The target is tRNA(adenine(34)) deaminase from Riesia, and the binder is a 79-residue miniprotein.

Target sequence: MIIEQKPSKNQLKKDFFWMNKSLDLAKKSEILGEIPIGAVLIYQDNIVASSGNEVILRNDPSAHAEIIVIREGAKHFKNYRLKENLTIYVTIFPCIMCMGAIFQSRISRVVYGSENYKNNLSFFLFEKNNTNISMNYGHITVYGGILSRSCSSILKNFFKKRRNLIQPKKF

Starting binder: SNPGEVLNPDEADDLFRERAQDFMNRSVEAGASSAARAELLNFIFDRGDATPMTVRGDVEGIFDEADALRERLLREQRQ

Predicted structure:
């Protein structure tokens, strides 16, 4: 996995545009009680698929936004292998399950908003001493921090509200 | 900040990218609609391409104008 250092201004404008779409999907999913994560799959400047988390909606613990857009992308191309030069935009760094799916799908570029501090997967994948994980993702280009404050804020607020709901009951 | 501070091309580019990130985050925080945020994004990048950025004020001026545009769009959104 290769960290992209500085995309062109034209690419950066596109990355903001698509991350804004992903963030709006995350906000919509939160209204439905989902963890507010959104994803958009892009090929040649066009949306191939877009989704928020649907874990509760589908009663499926693996129905993360990334998994859904990969599956819809495969349906769009009528192929279990997606085309090269696909970019996935996601509001949080993908978990290990979703990174595995991204690798299998031949998606070549991942753009994310917020770091995933719960799993800290980006640290493990980029750490030179952790060769077992990095060997599986060597051809994926990663760029992060797009709308990072907004992406982080929606997640922090969601989990803050859930902690308040499950605090010890008053008697 | 010093609006007359001379910037080399890399410094100007880095400042523009930093200000774009902050501006777009603030636009989300302010509740700008999807359409408004798309318009604001186009504005700052179109001005960034059209503006020779040799001093800090050149970059800051783009975002001062963008702030004014956001205020107008938010007012229209509330109506």
């Amino acid at each position: 996995m290769i960290i992209e250092q500085k995309p062109s201004k034209n690419q950066l404008k596109k990355d903001f545009f698509w991350m804004n779409k992903s963030l709006d999907l995350a906000k919509k999913s939160e209204i439905l009680g989902e963890i507010p994560i959104g994803a958009v799959l892009i090929y040649q400047d066009n949306i191939v698929a877009s989704s928020g988390n649907e874990v509760i909606l589908r009663n499926d613990p693996s129905a993360h936004a990334e998994i859904i857009v990969i599956r819809e992308g495969a349906k769009h191309f009528k192929n279990y292998r997606l085309k090269e030069n696909l970019t996935i935009y996601v509001t949080i760094f993908p978990c290990i399950m979703c990174m595995g799916a991204i690798f299998q799908s031949r998606i070549s570029r991942v753009v994310y908003g917020s770091e995933n501090y719960k799993n800290n997967l980006s640290f493990f994948l980029f750490e030179k001493n952790n060769t077992n994980i990095s060997m599986n993702y060597g051809h994926i280009t990663v760029y992060g921090g797009i709308l990072s404050r907004s992406c982080s804020s929606i997640l922090k607020n969601f989990f803050k509200k859930r902690r308040n709901l499950i605090q010890p009951k008053k008697f | 900040s010093n609006p007359g501070e001379v910037l080399n091309p890399d410094e100007a580019d880095d400042l523009f990218r930093e200000r774009a990130q902050d501006f777009m985050n603030r636009s989300v925080e302010a509740g700008a609609s999807s359409a408004a945020r798309a318009e604001l994004l186009n504005f700052i990048f179109d001005r960034g391409d059209a503006t020779p950025m040799t001093v800090r004020g050149d970059v800051e001026g783009i975002f001062d104008e963008a702030d004014a545009l956001r205020e107008r769009l938010l007012r229209e959104q509330r109506q």

Every structure and every shift in binding described here is computed, not measured.

Begin with Gly61, in the binder's third helix, which makes no steady contact with the target. The first candidate carries one mutation, G61A, which adds a single methyl group. What verdict would you give G61A for binding the target? Favourable; predicted binding goes up, and this candidate becomes the current lead. Ala61 makes no steady contact with the target either, so the interface does not explain the gain. One inference is that alanine suits a helix better than glycine does, which would steady the binder itself.

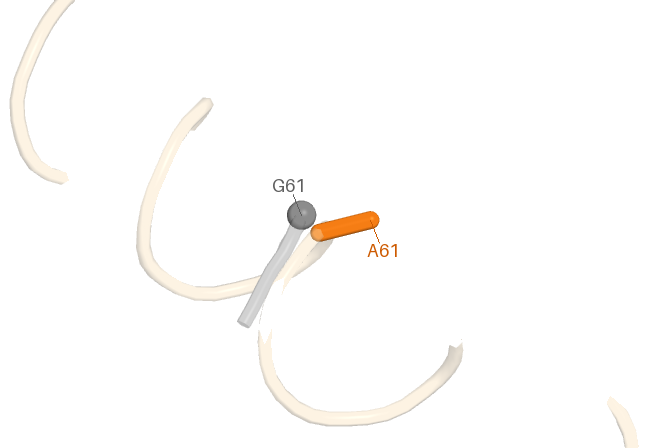
Close-up of G61A, with the old side chain in gray and the new one in orange; target residues would be blue, but none is close enough to be drawn. Only one of the repeated predictions is pictured each time, with dashes for its possible hydrogen bonds; the text goes by what most predictions agree on, which may be fewer bonds.

Now move to the interface, with G61A kept. In helix 1, the binder's Arg17 packs on the target's Lys6 and Leu12 and hydrogen-bonds to the backbone of Pro7, although its positive charge sits close to that of Lys6. In helix 2, the binder's Phe45 packs on the target's Lys9, Leu12, Lys13 and Phe16. Can you tell me whether R17E and F45M together improve or worsen binding to the target? They worsen it, by a large predicted margin, so the current lead stays. Glu17 does form a salt bridge with Lys6 and a hydrogen bond with Tyr143, but the link to Pro7 is gone. Met45 loses its contact with Lys9, and the binder's Asp13 and Asp46 lose their salt bridges to Lys6 and Lys13. Perhaps the new charge pairing costs more than it brings, though the two mutations cannot be separated here.

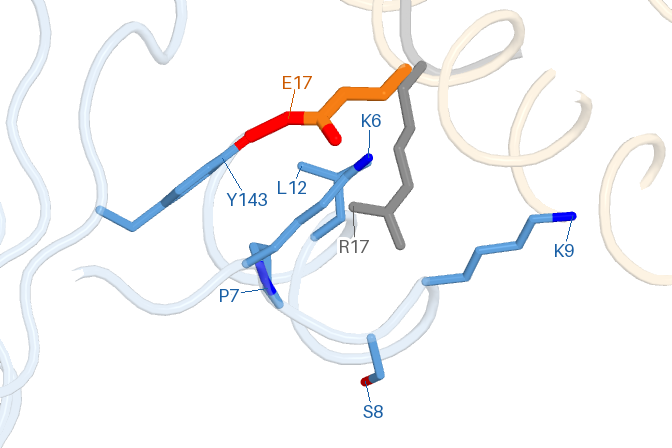
Close-up of R17E, with the target's Lys6, Pro7, Ser8, Lys9, Leu12 and Tyr143.

The binder's Asp13, in helix 1, forms a salt bridge with the target's Lys6. Met53, in a loop, makes only slight contact with Lys9. After D13S and M53W, does the binder bind the target more or less avidly? Much less avidly, by prediction, and the lead is unchanged. The model finds no reliable placement for this candidate, so there are no new contacts to read. Serine carries no charge and cannot pair with Lys6 as aspartate does, which is a likely part of the loss; the share owed to the bulky tryptophan is unknown.

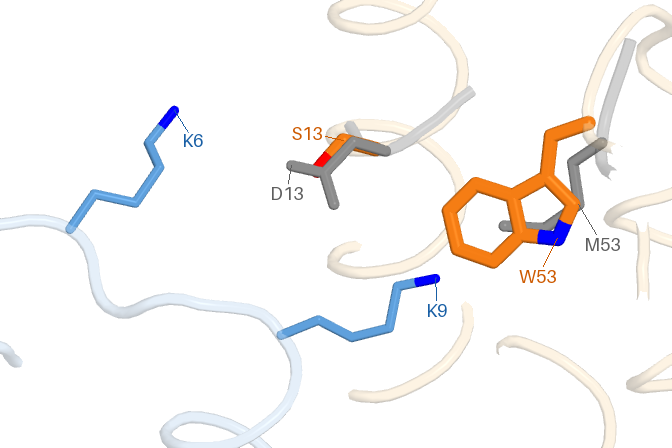
Close-up of D13S and M53W, with the target's Lys6 and Lys9.

Leu41, in the binder's helix 2, packs on the target's Lys13, Phe16 and Phe17. L41F, made alone, puts a larger, aromatic side chain there. After L41F, how well does this binder bind? Probably far less well than before, so the lead keeps its leucine. The predicted pose is too uncertain to give contacts for Phe41. A plausible inference is that the space beside the two target phenylalanines suits leucine and is too tight for a ring.

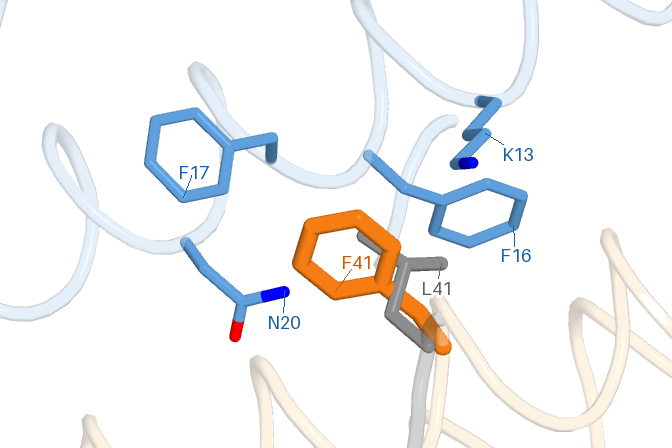
Close-up of L41F, with the target's Lys13, Phe16, Phe17 and Asn20.

Return to the binder's Phe45, packed on the target's Lys9, Leu12, Lys13 and Phe16. Nearby in helix 2, Asp49 only grazes Lys9. The next candidate makes Phe45 acidic and Asp49 aromatic. Gain, loss or no change from F45E and D49F? Loss, and a large one by prediction; neither mutation is carried forward. No trustworthy pose emerges. Glutamate could in principle attract the two lysines, but it is a poor match for Leu12 and Phe16, which may be why the swap fails. D49F may also contribute.

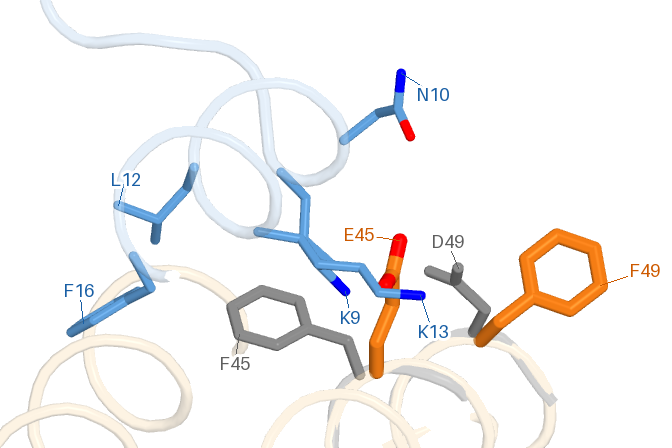
Close-up of F45E and D49F, the variant laid onto the earlier design's pose, with the target's Lys9, Asn10, Leu12, Lys13 and Phe16.

In helix 1, the binder's Met24 packs on the target's Phe16. Its neighbour Asn25 packs on Leu147 and Arg149 and hydrogen-bonds to Ser150, reaching both its side chain and its backbone. What verdict would you give M24R with N25D for binding the target? Strongly unfavourable; predicted binding drops far, and the lead stands. The variant's position on the target cannot be modelled with confidence. Arg24 would set a charge against the greasy ring of Phe16, a reasonable suspect, but the pair does not show how much N25D matters.

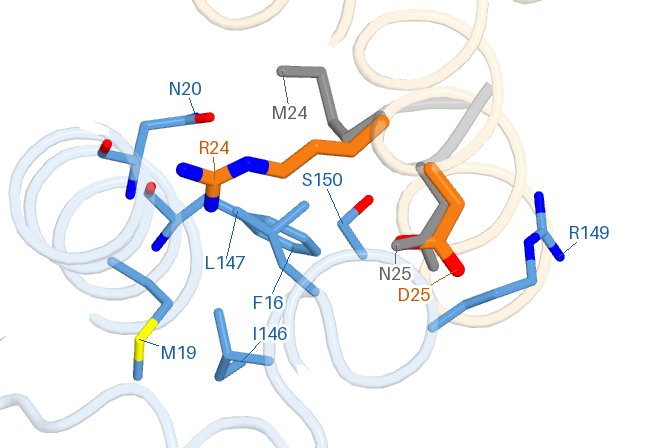
Close-up of M24R and N25D, the variant laid onto the earlier design's pose, with the target's Phe16, Met19, Asn20, Ile146, Leu147, Arg149 and Ser150.

The binder's Arg37, in helix 2, hydrogen-bonds to the target's Asn20 and forms a salt bridge with Asp24, while lying close to the like charge of Lys27. The next candidate combines R37K with D49E, which lengthens the acid that grazes Lys9. Can you tell me whether the pair improves or worsens binding to the target? It worsens it, plainly but not drastically, according to the prediction, so Arg37 and Asp49 remain. Lys37 keeps the salt bridge and packs on Asn20 but loses the hydrogen bond, and Glu49 has no steady contact. Perhaps lysine gives up a useful bond while still crowding Lys27 with positive charge.

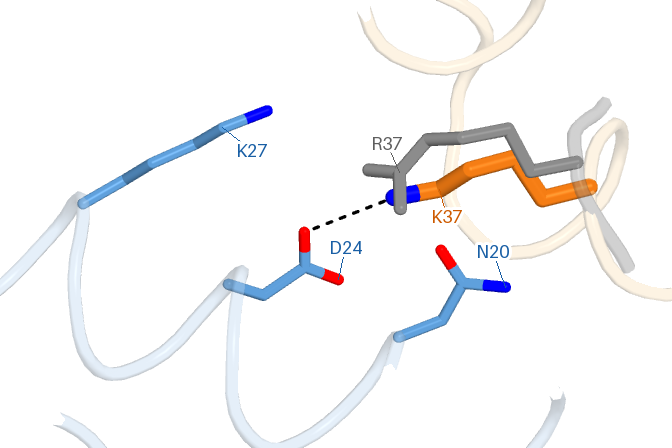
Close-up of R37K, with the target's Asn20, Asp24 and Lys27.

Leu41 comes up again, still packed on the target's Lys13, Phe16 and Phe17. This time L41F is joined by S34A, which removes a helix 2 hydroxyl that hydrogen-bonds to Asp24. After S34A and L41F, does the binder bind the target more or less avidly? Far less avidly, the model suggests, and the lead holds. Again the pose is unreliable. Since L41F alone is predicted to be just as clearly harmful, the oversized ring may be enough to account for this; what S34A does by itself stays open.

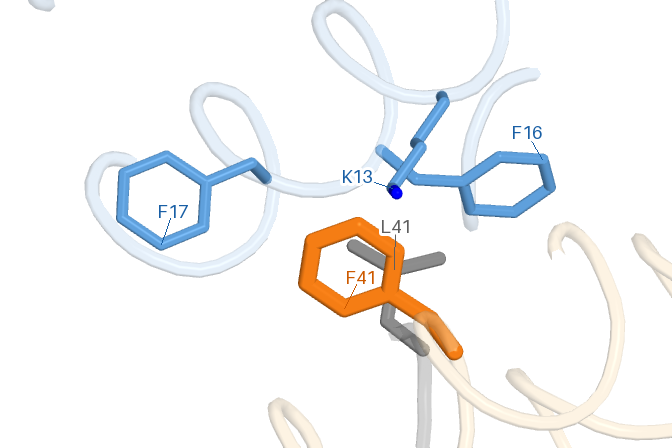
Close-up of L41F, with the target's Lys13, Phe16 and Phe17.

The binder has a Phe16 of its own, in helix 1, and it packs on the target's Lys9. F16L, made alone, keeps the side chain greasy but removes the ring. After F16L, how well does this binder bind? Probably much less well than before, so the phenylalanine stays. The model offers no dependable contacts for Leu16. Leucine is smaller and not aromatic, so it may cover the long side chain of Lys9 less fully.

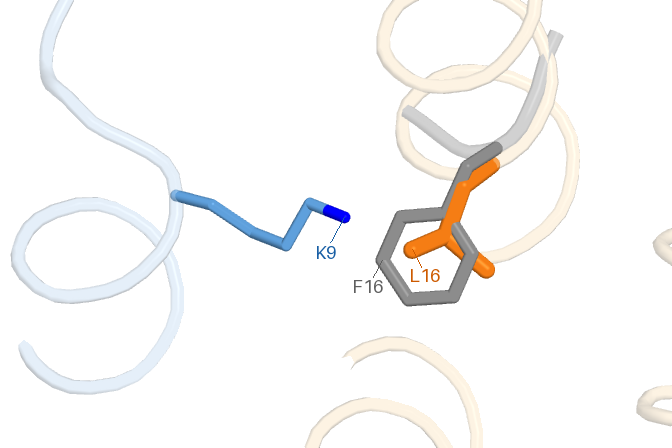
Close-up of F16L, the variant laid onto the earlier design's pose, with the target's Lys9.

Keep the ring at the binder's position 16 but add a hydroxyl, and at the same time replace Leu41, the residue set against the target's Lys13, Phe16 and Phe17, with arginine. Gain, loss or no change from F16Y and L41R? Loss, predicted to be large, and nothing is carried forward. The candidate has no well-defined pose. Arg41 would bring a positive charge towards Lys13 and into greasy surroundings, a likely problem, but F16Y cannot be judged from this pair.

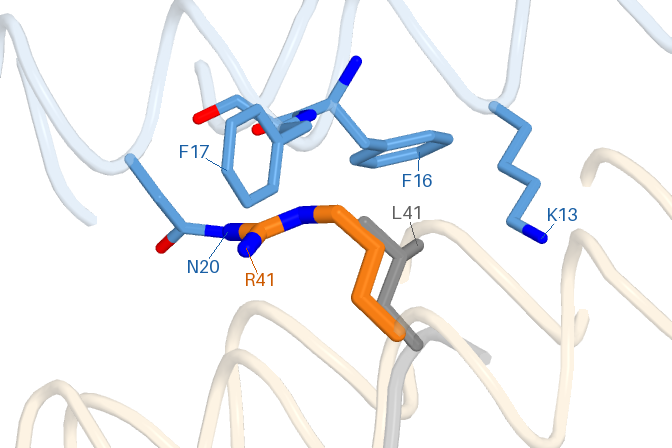
Close-up of L41R, the variant laid onto the earlier design's pose, with the target's Lys13, Phe16, Phe17 and Asn20.

Next, two binder phenylalanines change at once: Phe16, which packs on the target's Lys9, becomes aspartate, and Phe45, which packs on Lys9, Leu12, Lys13 and Phe16, becomes tyrosine. What verdict would you give F16D with F45Y for binding the target? Unfavourable, and heavily so in the prediction; the lead is untouched. No clear placement is found. Asp16 offers Lys9 an opposite charge but gives up the broad greasy surface of phenylalanine, which may be the poorer bargain. F45Y might share the blame.

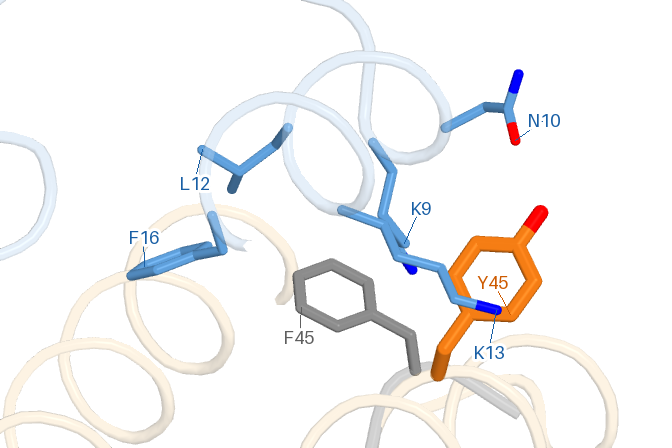
Close-up of F45Y, the variant laid onto the earlier design's pose, with the target's Lys9, Asn10, Leu12, Lys13 and Phe16.

The binder's Asn25, which packs on the target's Leu147 and Arg149 and hydrogen-bonds to Ser150, now changes alone. N25Q keeps the amide and lengthens the side chain by one carbon. Can you tell me whether N25Q improves or worsens binding to the target? It worsens it, by a wide predicted margin, and Asn25 stays in the lead. The pose is too unsure to show what Gln25 touches, so the contacts do not explain the drop. It suggests only that a longer neutral amide is no stand-in here.

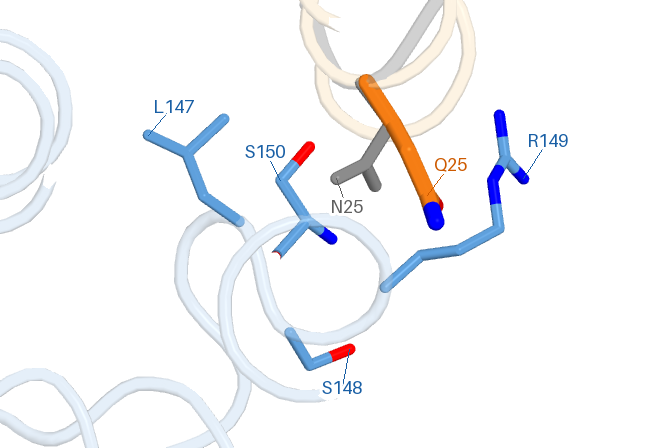
Close-up of N25Q, the variant laid onto the earlier design's pose, with the target's Leu147, Ser148, Arg149 and Ser150.

Arg17 also gets a test of its own. It packs on the target's Lys6 and Leu12 and hydrogen-bonds to the backbone of Pro7; R17K keeps the positive charge in a different side chain. After R17K, does the binder bind the target more or less avidly? Much less avidly, it is predicted, so arginine remains. No contacts can be assigned to Lys17 with confidence. Because the charge is conserved, charge alone evidently isn't what the model rewards; arginine's larger head group, with more ways to hydrogen-bond, may be what counts.

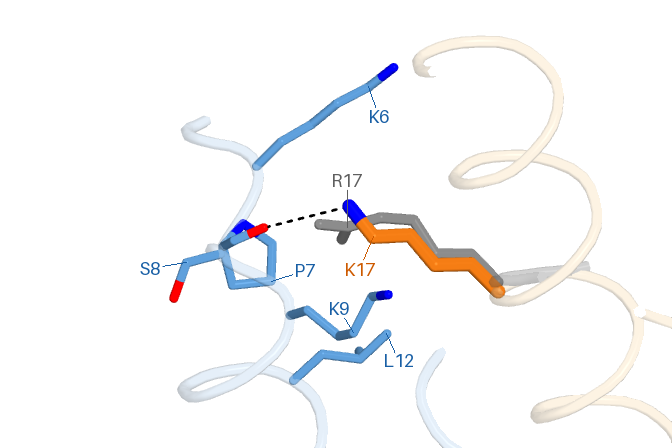
Close-up of R17K, with the target's Lys6, Pro7, Ser8, Lys9 and Leu12.

Now N25E turns that same Asn25, with its contacts to Leu147, Arg149 and Ser150, into a longer acid. Alongside it, R37V removes the arginine that hydrogen-bonds to Asn20, pairs with Asp24 and sits near Lys27. After N25E and R37V, how well does this binder bind? Probably better than before, by a plain margin; both mutations join G61A in a new current lead. Glu25 keeps its old contacts and adds hydrogen bonds to the backbone of Ser148 and Arg149. Val37 merely packs on Asn20. Elsewhere, the binder's Gln21 loses its contacts with Ile146 and Leu147, and Val28 shifts from Leu23 to Leu147. Glutamate's negative charge next to Arg149 may help, as may the removal of positive charge near Lys27, but the pair does not say which matters more.

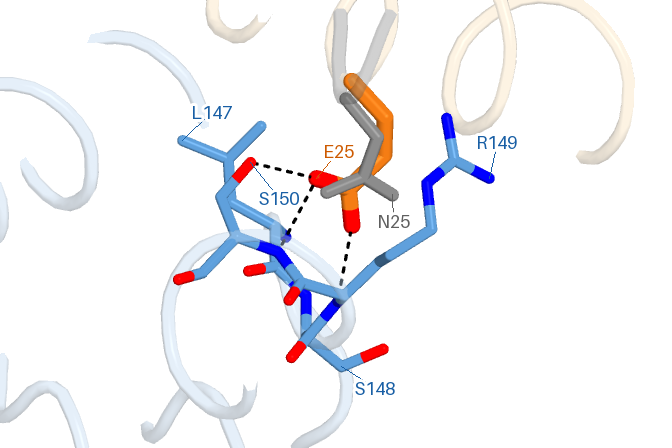
Close-up of N25E, with the target's Leu147, Ser148, Arg149 and Ser150.

From this lead, the next candidate replaces Glu25, with its hydrogen bonds to the target's Ser148, Arg149 and Ser150, by leucine. It also trims Phe45, packed on Lys9, Leu12, Lys13 and Phe16, to valine. Gain, loss or no change from E25L and F45V? Loss, a large one by prediction, and the lead stands. The variant has no pose worth trusting. Leucine cannot form glutamate's hydrogen bonds and valine is much smaller than phenylalanine, so either change, or both, could be at fault.

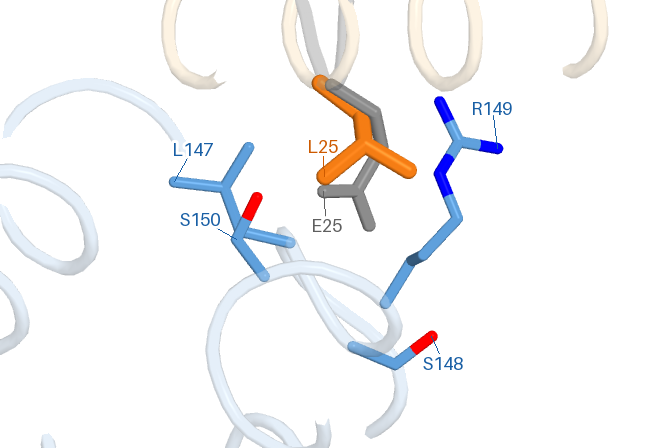
Close-up of E25L, the variant laid onto the earlier design's pose, with the target's Leu147, Ser148, Arg149 and Ser150.

E25L returns with a different partner: F16H, which puts a smaller, more polar ring where the binder's Phe16 packs on the target's Lys9. Glu25 still holds Ser148, Arg149 and Ser150. What verdict would you give F16H with E25L for binding the target? Very unfavourable in the prediction, and neither mutation is kept. Once more the modelled placement is unreliable. The loss of Glu25's polar contacts is a fair suspect, and so is a weaker cover over Lys9.

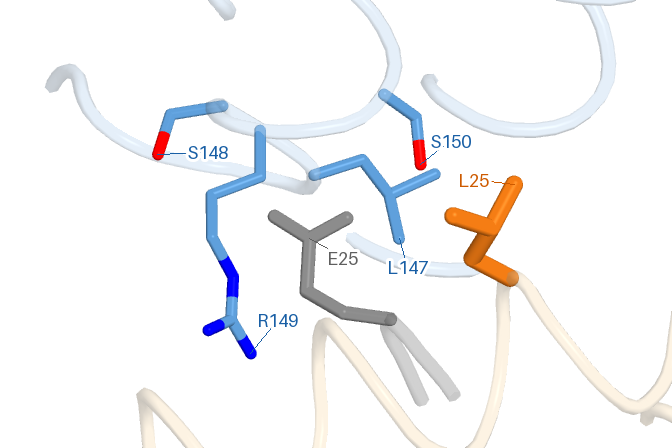
Close-up of E25L, with the target's Leu147, Ser148, Arg149 and Ser150.

In the lead, the binder's Gln21, in helix 1, packs on the target's Phe16 and hydrogen-bonds to the backbone of Gly145. Q21N shortens it by one carbon. Can you tell me whether Q21N improves or worsens binding to the target? Neither; it looks neutral in the prediction, and the lead keeps glutamine. Asn21 still packs on Phe16 but no longer bonds to Gly145, presumably because it is shorter. That hydrogen bond seems to add little.

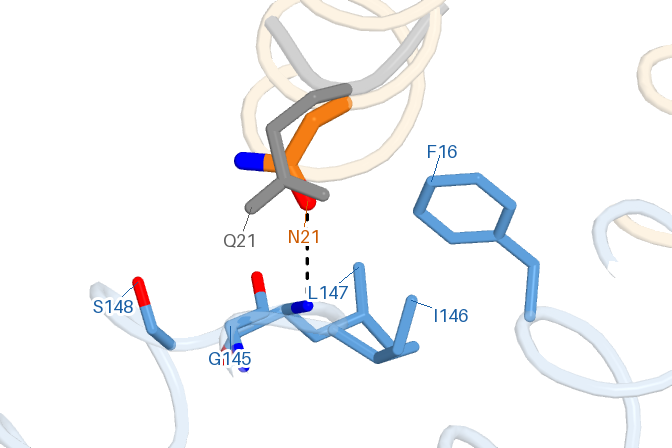
Close-up of Q21N, with the target's Phe16, Gly145, Ile146, Leu147 and Ser148.

Glu29, further along helix 1, forms a salt bridge with the target's Arg149. E29K reverses its charge. After E29K, does the binder bind the target more or less avidly? Apparently neither; predicted binding is about the same, and the lead stays as it is. Lys29 has no steady contact, and the binder's Arg26 no longer lies near Arg149. Losing that crowding of like charges may offset the lost salt bridge.

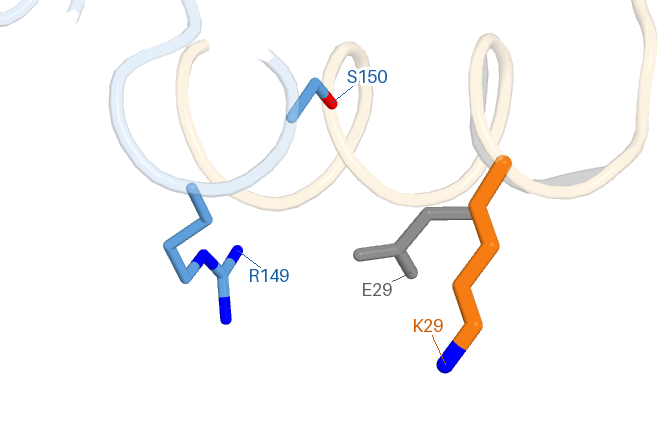
Close-up of E29K, with the target's Arg149 and Ser150.

The overall best is therefore the lead carrying G61A, N25E and R37V, predicted to bind far better than the starting binder.

Final binder: SNPGEVLNPDEADDLFRERAQDFMERSVEAGASSAAVAELLNFIFDRGDATPMTVRGDVEAIFDEADALRERLLREQRQ

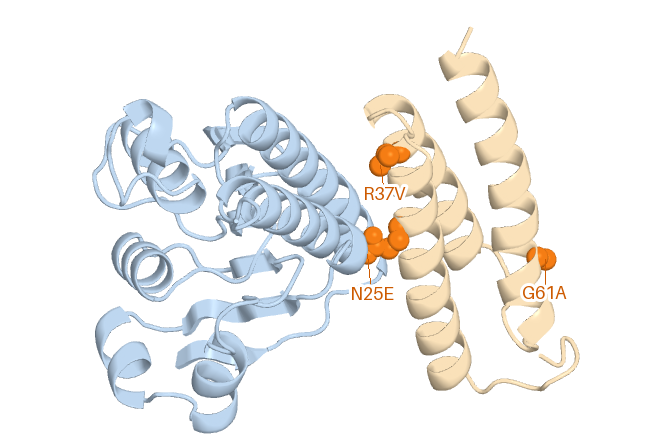
The whole final complex, with the target in pale blue, the binder in pale orange, and the side chains that differ from the start as orange spheres.

What does this target want from a binder? The predictions favor two helices that set greasy side chains against its Lys9, Leu12, Lys13, Phe16 and Phe17, with polar and charged groups around them. At the binder's position 16, keep phenylalanine: leucine alone is predicted to cost a great deal, and tyrosine, aspartate and histidine fare no better, though each came with a partner. At 41, keep leucine, since phenylalanine alone is already heavily penalised. At 45, phenylalanine looks the safest choice; methionine, glutamate, tyrosine and valine all appear in failing candidates, but never alone.

Position 17 wants arginine specifically, as lysine does not replace it. Position 25 wants a polar side chain that can hydrogen-bond around Ser148 to Ser150. Glutamate is the best seen, although its gain came together with R37V, while glutamine alone does badly. At 37, valine is acceptable in that pairing, so a salt bridge to Asp24 is not essential. An acid at 13, facing Lys6, is probably worth keeping, though its loss was tested only alongside another mutation.

Positions 21 and 29 look more forgiving, at least to the one mutation tried at each. Avoid placing charge among the greasy contacts, avoid extra bulk at 41, and don't assume that a new salt bridge will repay lost packing. Finally, G61A is a reminder that a residue far from the target can still shift the prediction.